# Substitutions in a minibinder against a cyclophilin-like protein

The target is a cyclophilin-like domain-containing protein, and the sequence used here may represent one domain of it: MQDCTKILDDHSKVFTVTLIDSKTTQDFISLLPLTLTLEDYARTEKISYLPKKLSTEDAPPGSDPAVGDIAYYSPWENLAMYYNDSGYANGLVILGKIDGGIETFNVPGSVEVTIELQSQ

The starting design is a helical minibinder of 72 residues: DEERIRRLVERIAGELSGLERQAEANPTAAVRQQAESLLGEAEYLLEKTSFFEEETRALKERIERFLERYFQ

Backbone model:
């Protein structure tokens, strides 16, 4: 059974994220709940620093993210939510995928979110 | 915070030095793409923080000259 999280934006909309099973996602889960201010980067993703470094020991050297992916970018120790296509990035570790609604994040400026582990 | 920004600036500088050596030998599309990624990172830092602004601006300009020299 895969772990899921929910993301609440500042308008109380709820989005579900299905996480992959990895050491990196377990470290991410250990930080929850988090309130983050997501900033726009390159008009492709929303990003925020995480409060702690996540393990990448079981991760591939990089990834090519897809729209809807939630990822960890190890060089900056940030969470990234992809709402447009981007390219392969060394040090990018996919954590999971949002179950619909990613287009809500294709807006200028910052978005405040709360991320919580969802009980099964 | 200031220490996180210092580490990021130092990493950009180190990676750029490696790309300069690679481009001297063979200026591939992959090298161009990596340099454009570093440029985006430097530009984002200049927009979001004043920590290490002088160093970051110098890196941005160095990346821009690198791209112009090898890739126009």
């Amino acid at each position: 059974m895969q772990d899921c999280t929910k993301i609440l934006d500042d308008h109380s909309k709820v989005f579900t994220v299905t996480l992959i099973d990895s050491k990196t996602t377990q470290d991410f889960i250990s930080l929850l709940p988090l309130t983050l201010t997501l900033e726009d980067y390159a008009r492709t993703e929303k990003i925020s620093y995480l409060p702690k470094k996540l393990s990448t020991e079981d991760a591939p050297p990089g990834s090519d993210p897809a729209v809807g992916d939630i990822a960890y970018y190890s060089p900056w120790e940030n969470l990234a939510m992809y709402y447009n296509d981007s390219g392969y990035a060394n040090g990018l570790v996919i954590l999971g995928k949002i179950d619909g609604g990613i287009e809500t994040f294709n807006v200028p400026g910052s978005v405040e979110v709360t991320i919580e582990l969802q009980s099964q | 915070d200031e220490e996180r920004i210092r580490r990021l600036v130092e990493r950009i500088a180190g990676e750029l030095s490696g790309l300069e050596r690679q481009a001297e030998a063979n200026p591939t599309a992959a090298v161009r793409q990596q340099a454009e990624s570093l440029l985006g990172e430097a530009e984002y830092l200049l927009e979001k923080t004043s920590f290490f602004e002088e160093e970051t601006r110098a890196l941005k300009e160095r990346i821009e000259r690198f791209l112009e020299r090898y890739f126009q």

The site on the target combines strand residues E39, D40, Y41, I47, Y49, Y73 and E77 with loop residues A42, L50, P75, W76, G87, Y88 and N90. It is rich in aromatic side chains, which offer both flat surfaces for packing and polar groups for hydrogen bonding, and it also carries several acidic groups.

All structures and binding effects described here are computed, and none of the binders has been made or tested. Each candidate carries one substitution and is compared with the parent, the best design up to that point.

(1) R4K, in the binder's first helix, underperforms in silico. In the parent, R4 lies against target Y49, donates a hydrogen bond to the backbone of target W76 and forms a salt bridge with target E77. With lysine, the model finds no reliable binding pose. The positive charge is conserved, so the difference may lie in arginine's longer reach and broad, flat guanidinium group. R4 is retained.

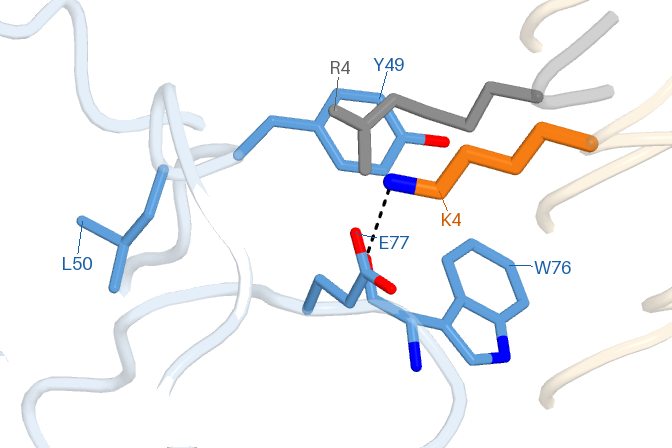
The binder's R4K substitution, with the old side chain in gray, the new one in orange and target Y49, L50, W76 and E77 in blue. These views use one predicted model apiece and draw its polar contacts as dashes; a bond that most other predictions lack is treated as absent in the text.

(2) With L8V, also in the first helix, computed binding goes down sharply. The parent's leucine rests on the indole ring of target W76, whereas the valine candidate cannot be placed with confidence. Valine is still hydrophobic, but it is shorter and less suited to a helix, which suggests that nonpolar character alone is insufficient here.

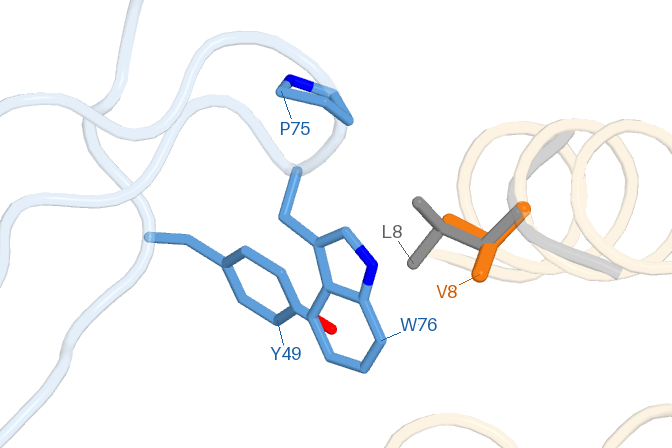
L8V laid onto the parent's pose, beside target Y49, P75 and W76.

(3) E41A, in the second helix, greatly decreases predicted affinity. Binder E41 hydrogen-bonds to target Y73 and W76, packs against that same tryptophan, and uses its backbone to hydrogen-bond to target Y41. The alanine candidate has no dependable pose. A methyl group presumably cannot replace either the polar tip of glutamate or the packing along its length.

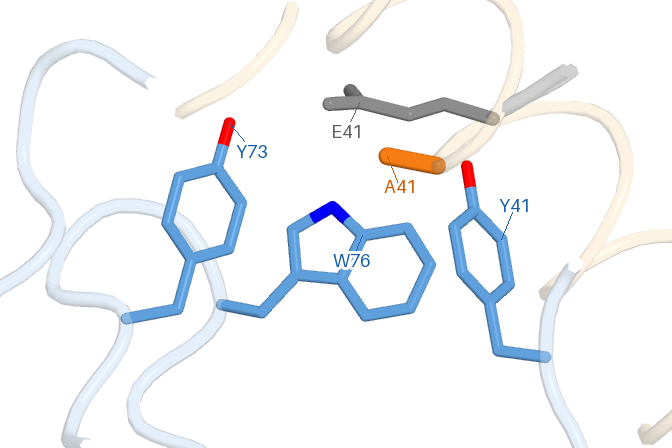
E41A on the binder, with target Y41, Y73 and W76.

(4) The candidate carrying Y44F in the second helix is less likely to bind, by the model. The parent's Y44 sits against target Y41, I47 and W76. Phenylalanine keeps the ring and lacks only the hydroxyl, yet the pose becomes uncertain. The hydroxyl therefore seems to matter, although the parent shows no hydrogen bond from it to the target that would explain why.

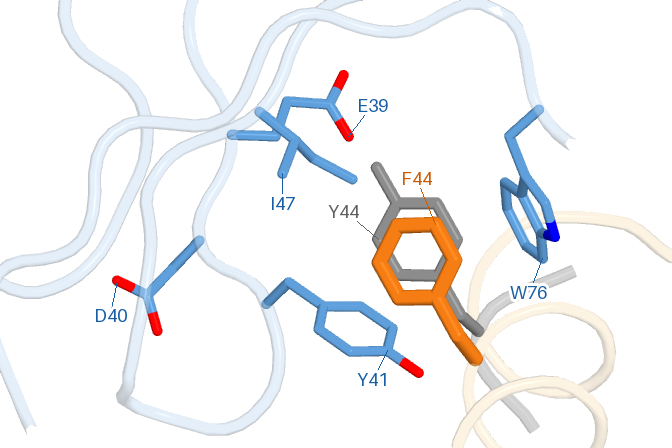
Y44F among target E39, D40, Y41, I47 and W76.

(5) L8D underperforms the parent by a wide margin in silico. A short, charged side chain replaces the leucine that meets target W76, and no convincing complex emerges. A carboxylate is costly to remove from water, and an indole face probably offers little in return.

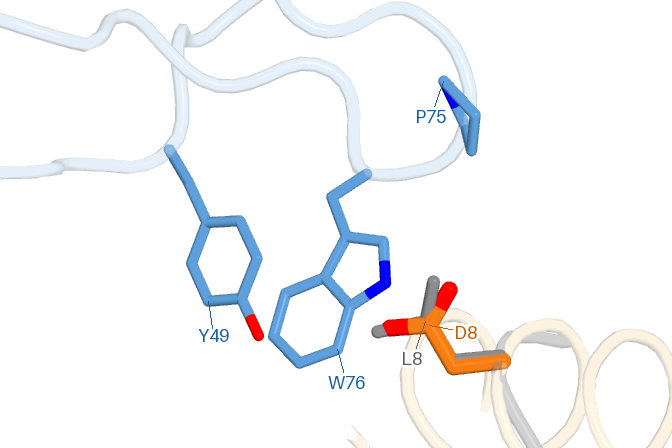
L8D superimposed on the parent's pose, near target Y49, P75 and W76.

(6) Predicted affinity decreases steeply with E41N. The parent's glutamate reaches target Y73 and W76, while asparagine leaves the binder without a well-defined placement. Asparagine can form hydrogen bonds, but it is neutral and one methylene shorter, and this candidate alone cannot separate the effect of charge from that of length.

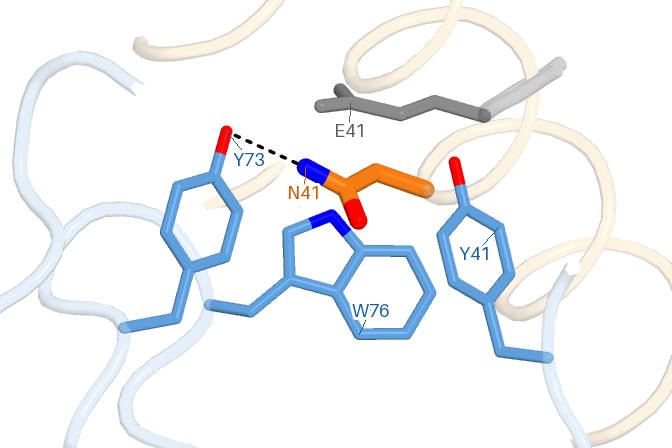
The binder's E41N substitution beside target Y41, Y73 and W76.

(7) L8P makes the design far less likely to bind, by the model. No trustworthy pose replaces the one in which leucine packs against target W76. Proline lacks the amide hydrogen needed within a helix, so it may distort the first helix as well as remove packing surface. The starting design is still the parent.

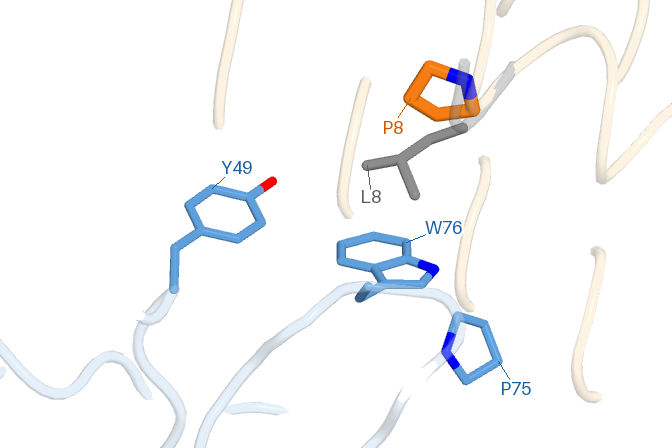
L8P placed on the parent's pose, with target Y49, P75 and W76.

(8) With E41Q, computed binding goes up. Glutamine preserves the hydrogen bonds to target Y73 and W76, the packing against W76 and the bond from its own backbone to target Y41. It has glutamate's length without the charge, so it may be easier to bury among aromatic rings at an acidic site. Comparison with asparagine points to reach as the important property. Elsewhere, binder R4 loses its hydrogen bond to the target W76 backbone and its salt bridge with target E77, so these appear dispensable in this setting. The candidate becomes the parent.

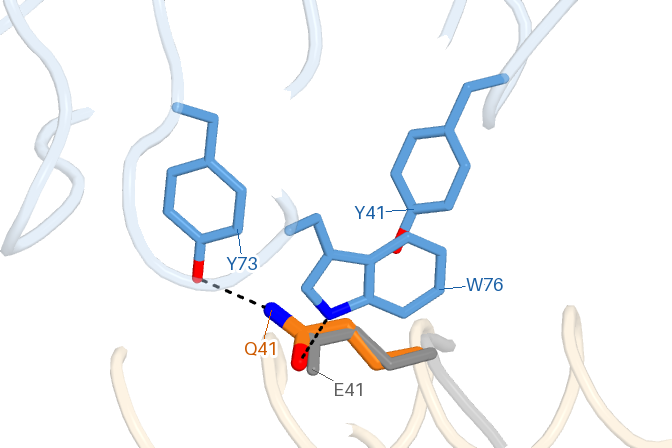
E41Q on the binder, next to target Y41, Y73 and W76.

(9) Q41S strongly underperforms the new parent in silico. Glutamine's bonds to target Y73 and W76 give way to a complex that the model cannot resolve with confidence. Serine is polar, but its hydroxyl probably lies too close to the backbone to reach the same partners, in keeping with the other short side chains tried here.

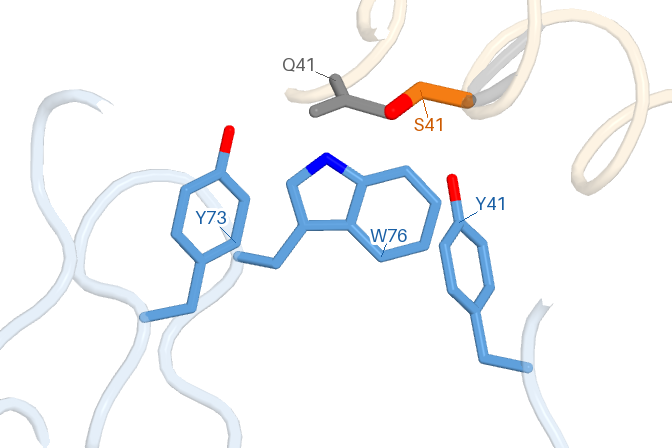
Q41S overlaid on the parent's pose, with target Y41, Y73 and W76.

(10) G40L, in the second helix, greatly increases predicted affinity. The parent's glycine only grazes target Y41, and leucine makes similarly light contact with target Y41 and A42. Further along the helix, binder Y44 and K48 both gain packing against target E39. The direct contacts seem too slight to explain so large an effect. Leucine favors a helix much more than glycine does, and it may steady the segment that presents binder Q41, Y44 and K48. G40L is carried forward along with E41Q.

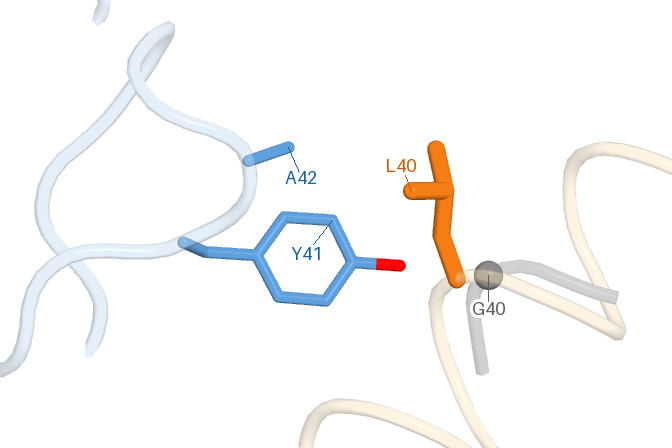
G40L on the binder, beside target Y41 and A42.

(11) Computed binding goes down a long way with L45T, in the second helix. Like binder L8, the parent's L45 packs against target W76, and the threonine candidate yields no reliable pose. Threonine is smaller, more polar and branched next to the backbone, so it plausibly both covers the indole less well and weakens the helix.

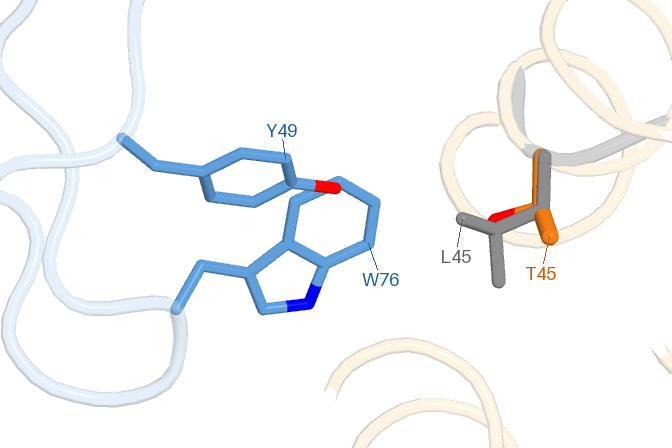
L45T laid onto the parent's pose, near target Y49 and W76.

(12) The L45R candidate is much less likely to bind, by the model. Its placement is uncertain once the leucine against target W76 is gone. Arginine has ample length, but it ends in a charged group that is difficult to bury. Together with threonine, it suggests that this position needs a nonpolar side chain of about leucine's shape. L45 stays.

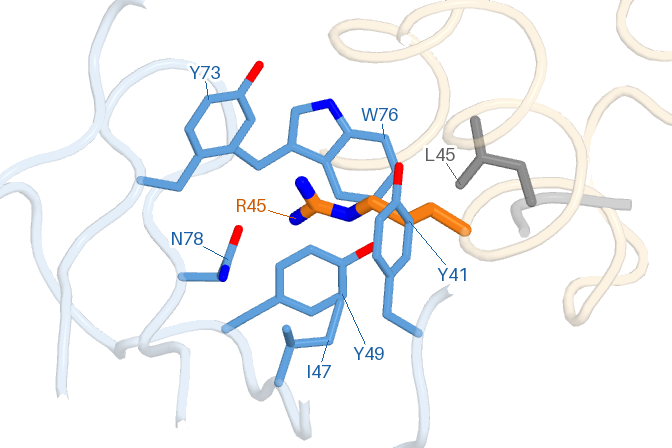
L45R superimposed on the parent's pose, among target Y41, I47, Y49, Y73, W76 and N78.

(13) L40D decreases predicted affinity. Aspartate brushes target Y41 and A42 just as leucine does, so the contacts do not account for the difference. Its weaker preference for a helix would fit the explanation offered for glycine, and its negative charge may also be unwelcome near target E39 and D40. The parent keeps L40.

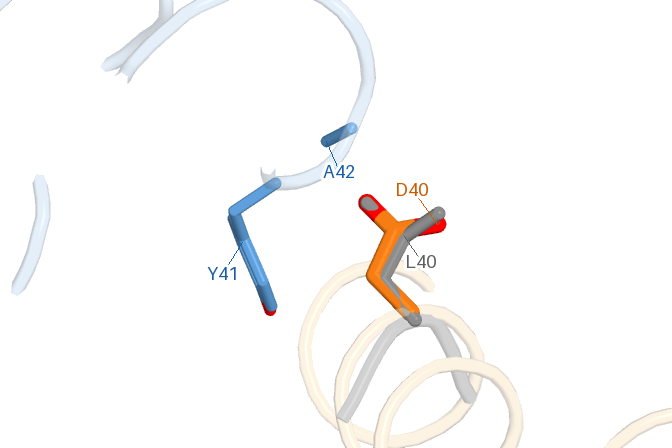
The binder's L40D substitution with target Y41 and A42.

(14) Q34E, earlier in the second helix, leaves computed binding about the same. Either side chain makes only glancing contact with target N90, and binder K48 loses its packing against target E39 at no evident cost. The position probably lies at the rim of the interface, where a new charge can remain in water. The substitution is not carried forward.

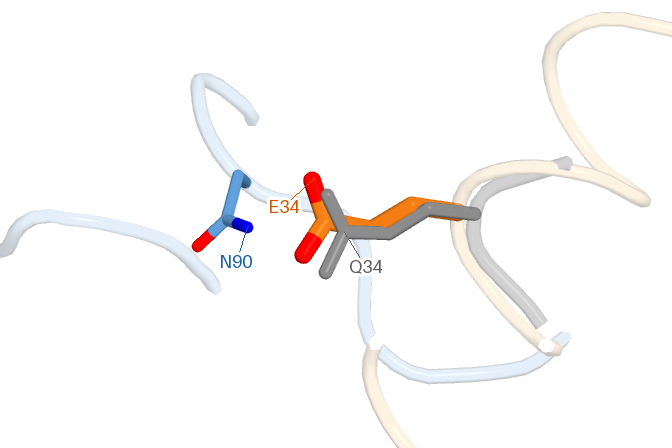
Q34E beside target N90.

(15) R11Y, in the first helix, outperforms the parent by a wide margin in silico. Arginine packs against target P75, and tyrosine keeps this contact while adding a hydrogen bond to target Y73. Aromatic rings pair well with proline, and the rigid ring may hold the hydroxyl in place for a partner that binder Q41 also engages. Both features could contribute to the gain. This candidate becomes the parent.

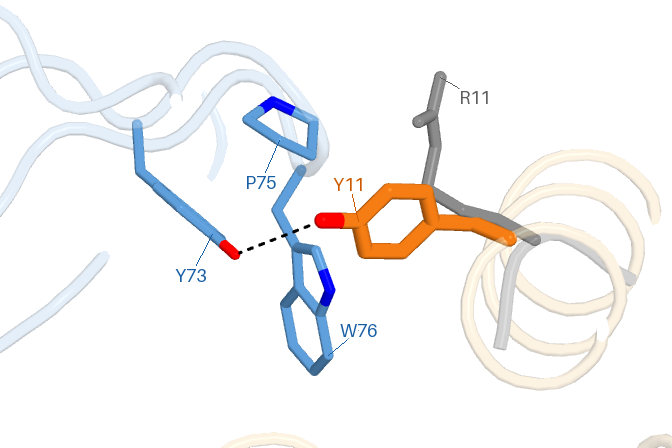
R11Y with target Y73, P75 and W76.

(16) With L8W, predicted affinity decreases sharply. In the current parent, L8 lies against both Y49 and W76 of the target, while the tryptophan candidate has no credible pose. The larger ring system may simply not fit. Since smaller, charged and helix-breaking replacements also fare poorly, the position appears to select for leucine's size and shape as well as its hydrophobicity.

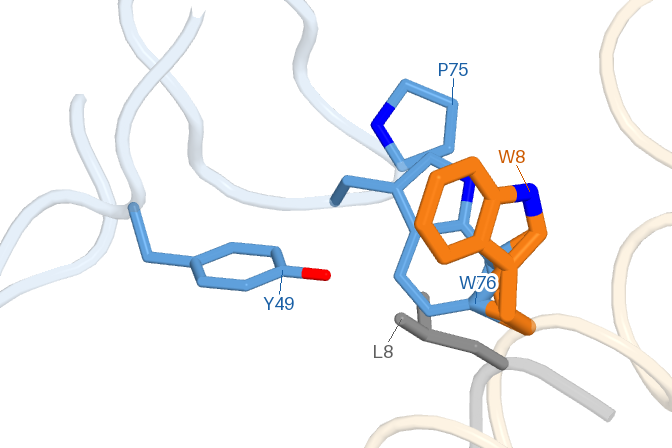
L8W next to target Y49, P75 and W76.

(17) Q41I sends computed binding steeply down. The parent's glutamine both packs against target W76 and hydrogen-bonds to it and to target Y73, and the model cannot settle on a pose with isoleucine. This branched side chain offers nonpolar bulk but no bonding group, which supports the inference that the position needs polarity as well as reach.

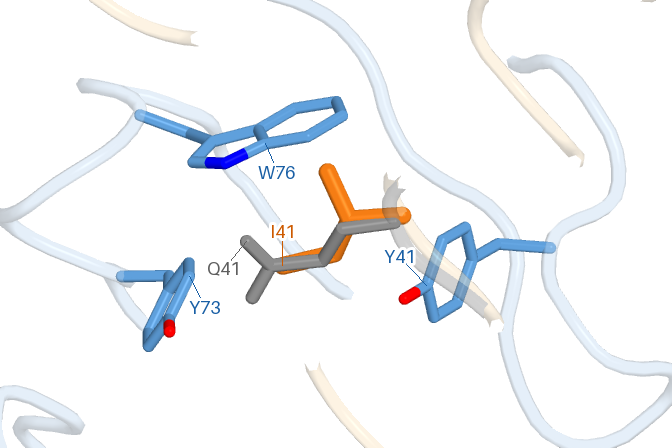
Q41I placed on the parent's pose, beside target Y41, Y73 and W76.

(18) The candidate with Q33R, in the second helix, performs about level with the parent in silico. Q33 hydrogen-bonds to the backbone of target Y88, whereas arginine makes no persistent contact with the target. The lost bond apparently contributes little, perhaps because water can readily replace it at the edge of the site. The parent remains as it is, with Q33.

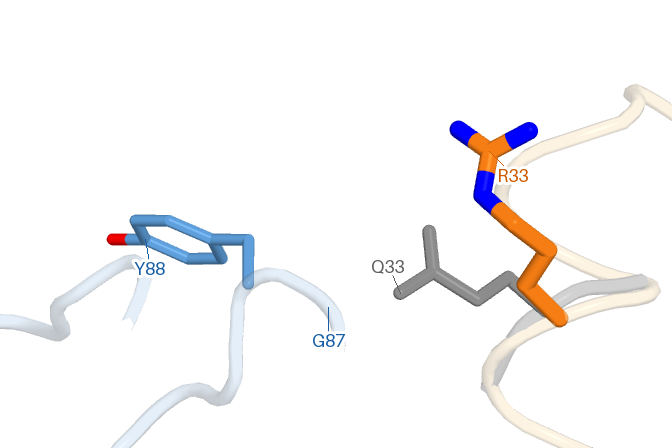
Q33R near target G87 and Y88.

The best design overall is candidate 15, which carries R11Y, G40L and E41Q and far outperforms the starting design in silico. Its interface is predicted with confidence, and its sequence is: DEERIRRLVEYIAGELSGLERQAEANPTAAVRQQAESLLLQAEYLLEKTSFFEEETRALKERIERFLERYFQ

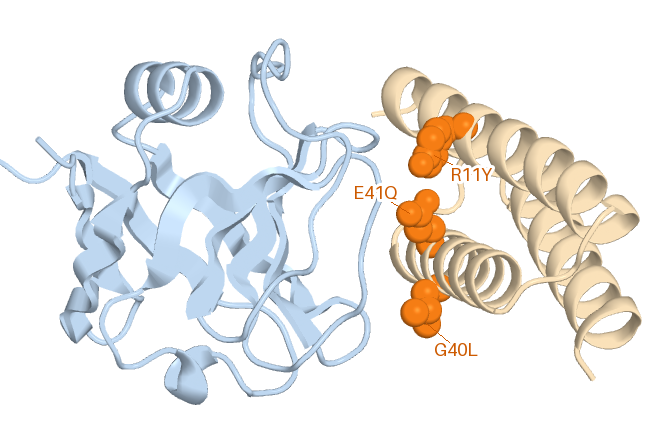
The whole final complex, with the target in pale blue, the binder in pale orange and the side chains that differ from the start as orange spheres.

The predictions favor a binder that surrounds target W76 with closely fitted side chains from both contacting helices. Leucine is preferred at binder positions 8 and 45, and tyrosine is preferred to phenylalanine at position 44, where the ring also meets target Y41 and I47. Binder position 41 calls for a polar side chain long enough to hydrogen-bond to target Y73 and W76, with neutral glutamine ahead of glutamate. Tyrosine at binder position 11 extends this arrangement by resting on target P75 and bonding to target Y73.

Around this core, the model favors leucine at binder position 40, possibly for its support of the helix, and arginine over lysine at position 4, against target Y49. Binder K48 forms a salt bridge with target E39, although no candidate tests its value, and binder positions 33 and 34 tolerate the substitutions tried. The changes to avoid, by these predictions, are shrinking or charging either core leucine, placing proline or tryptophan at position 8, using a short or nonpolar side chain at position 41, and putting glycine or aspartate at position 40.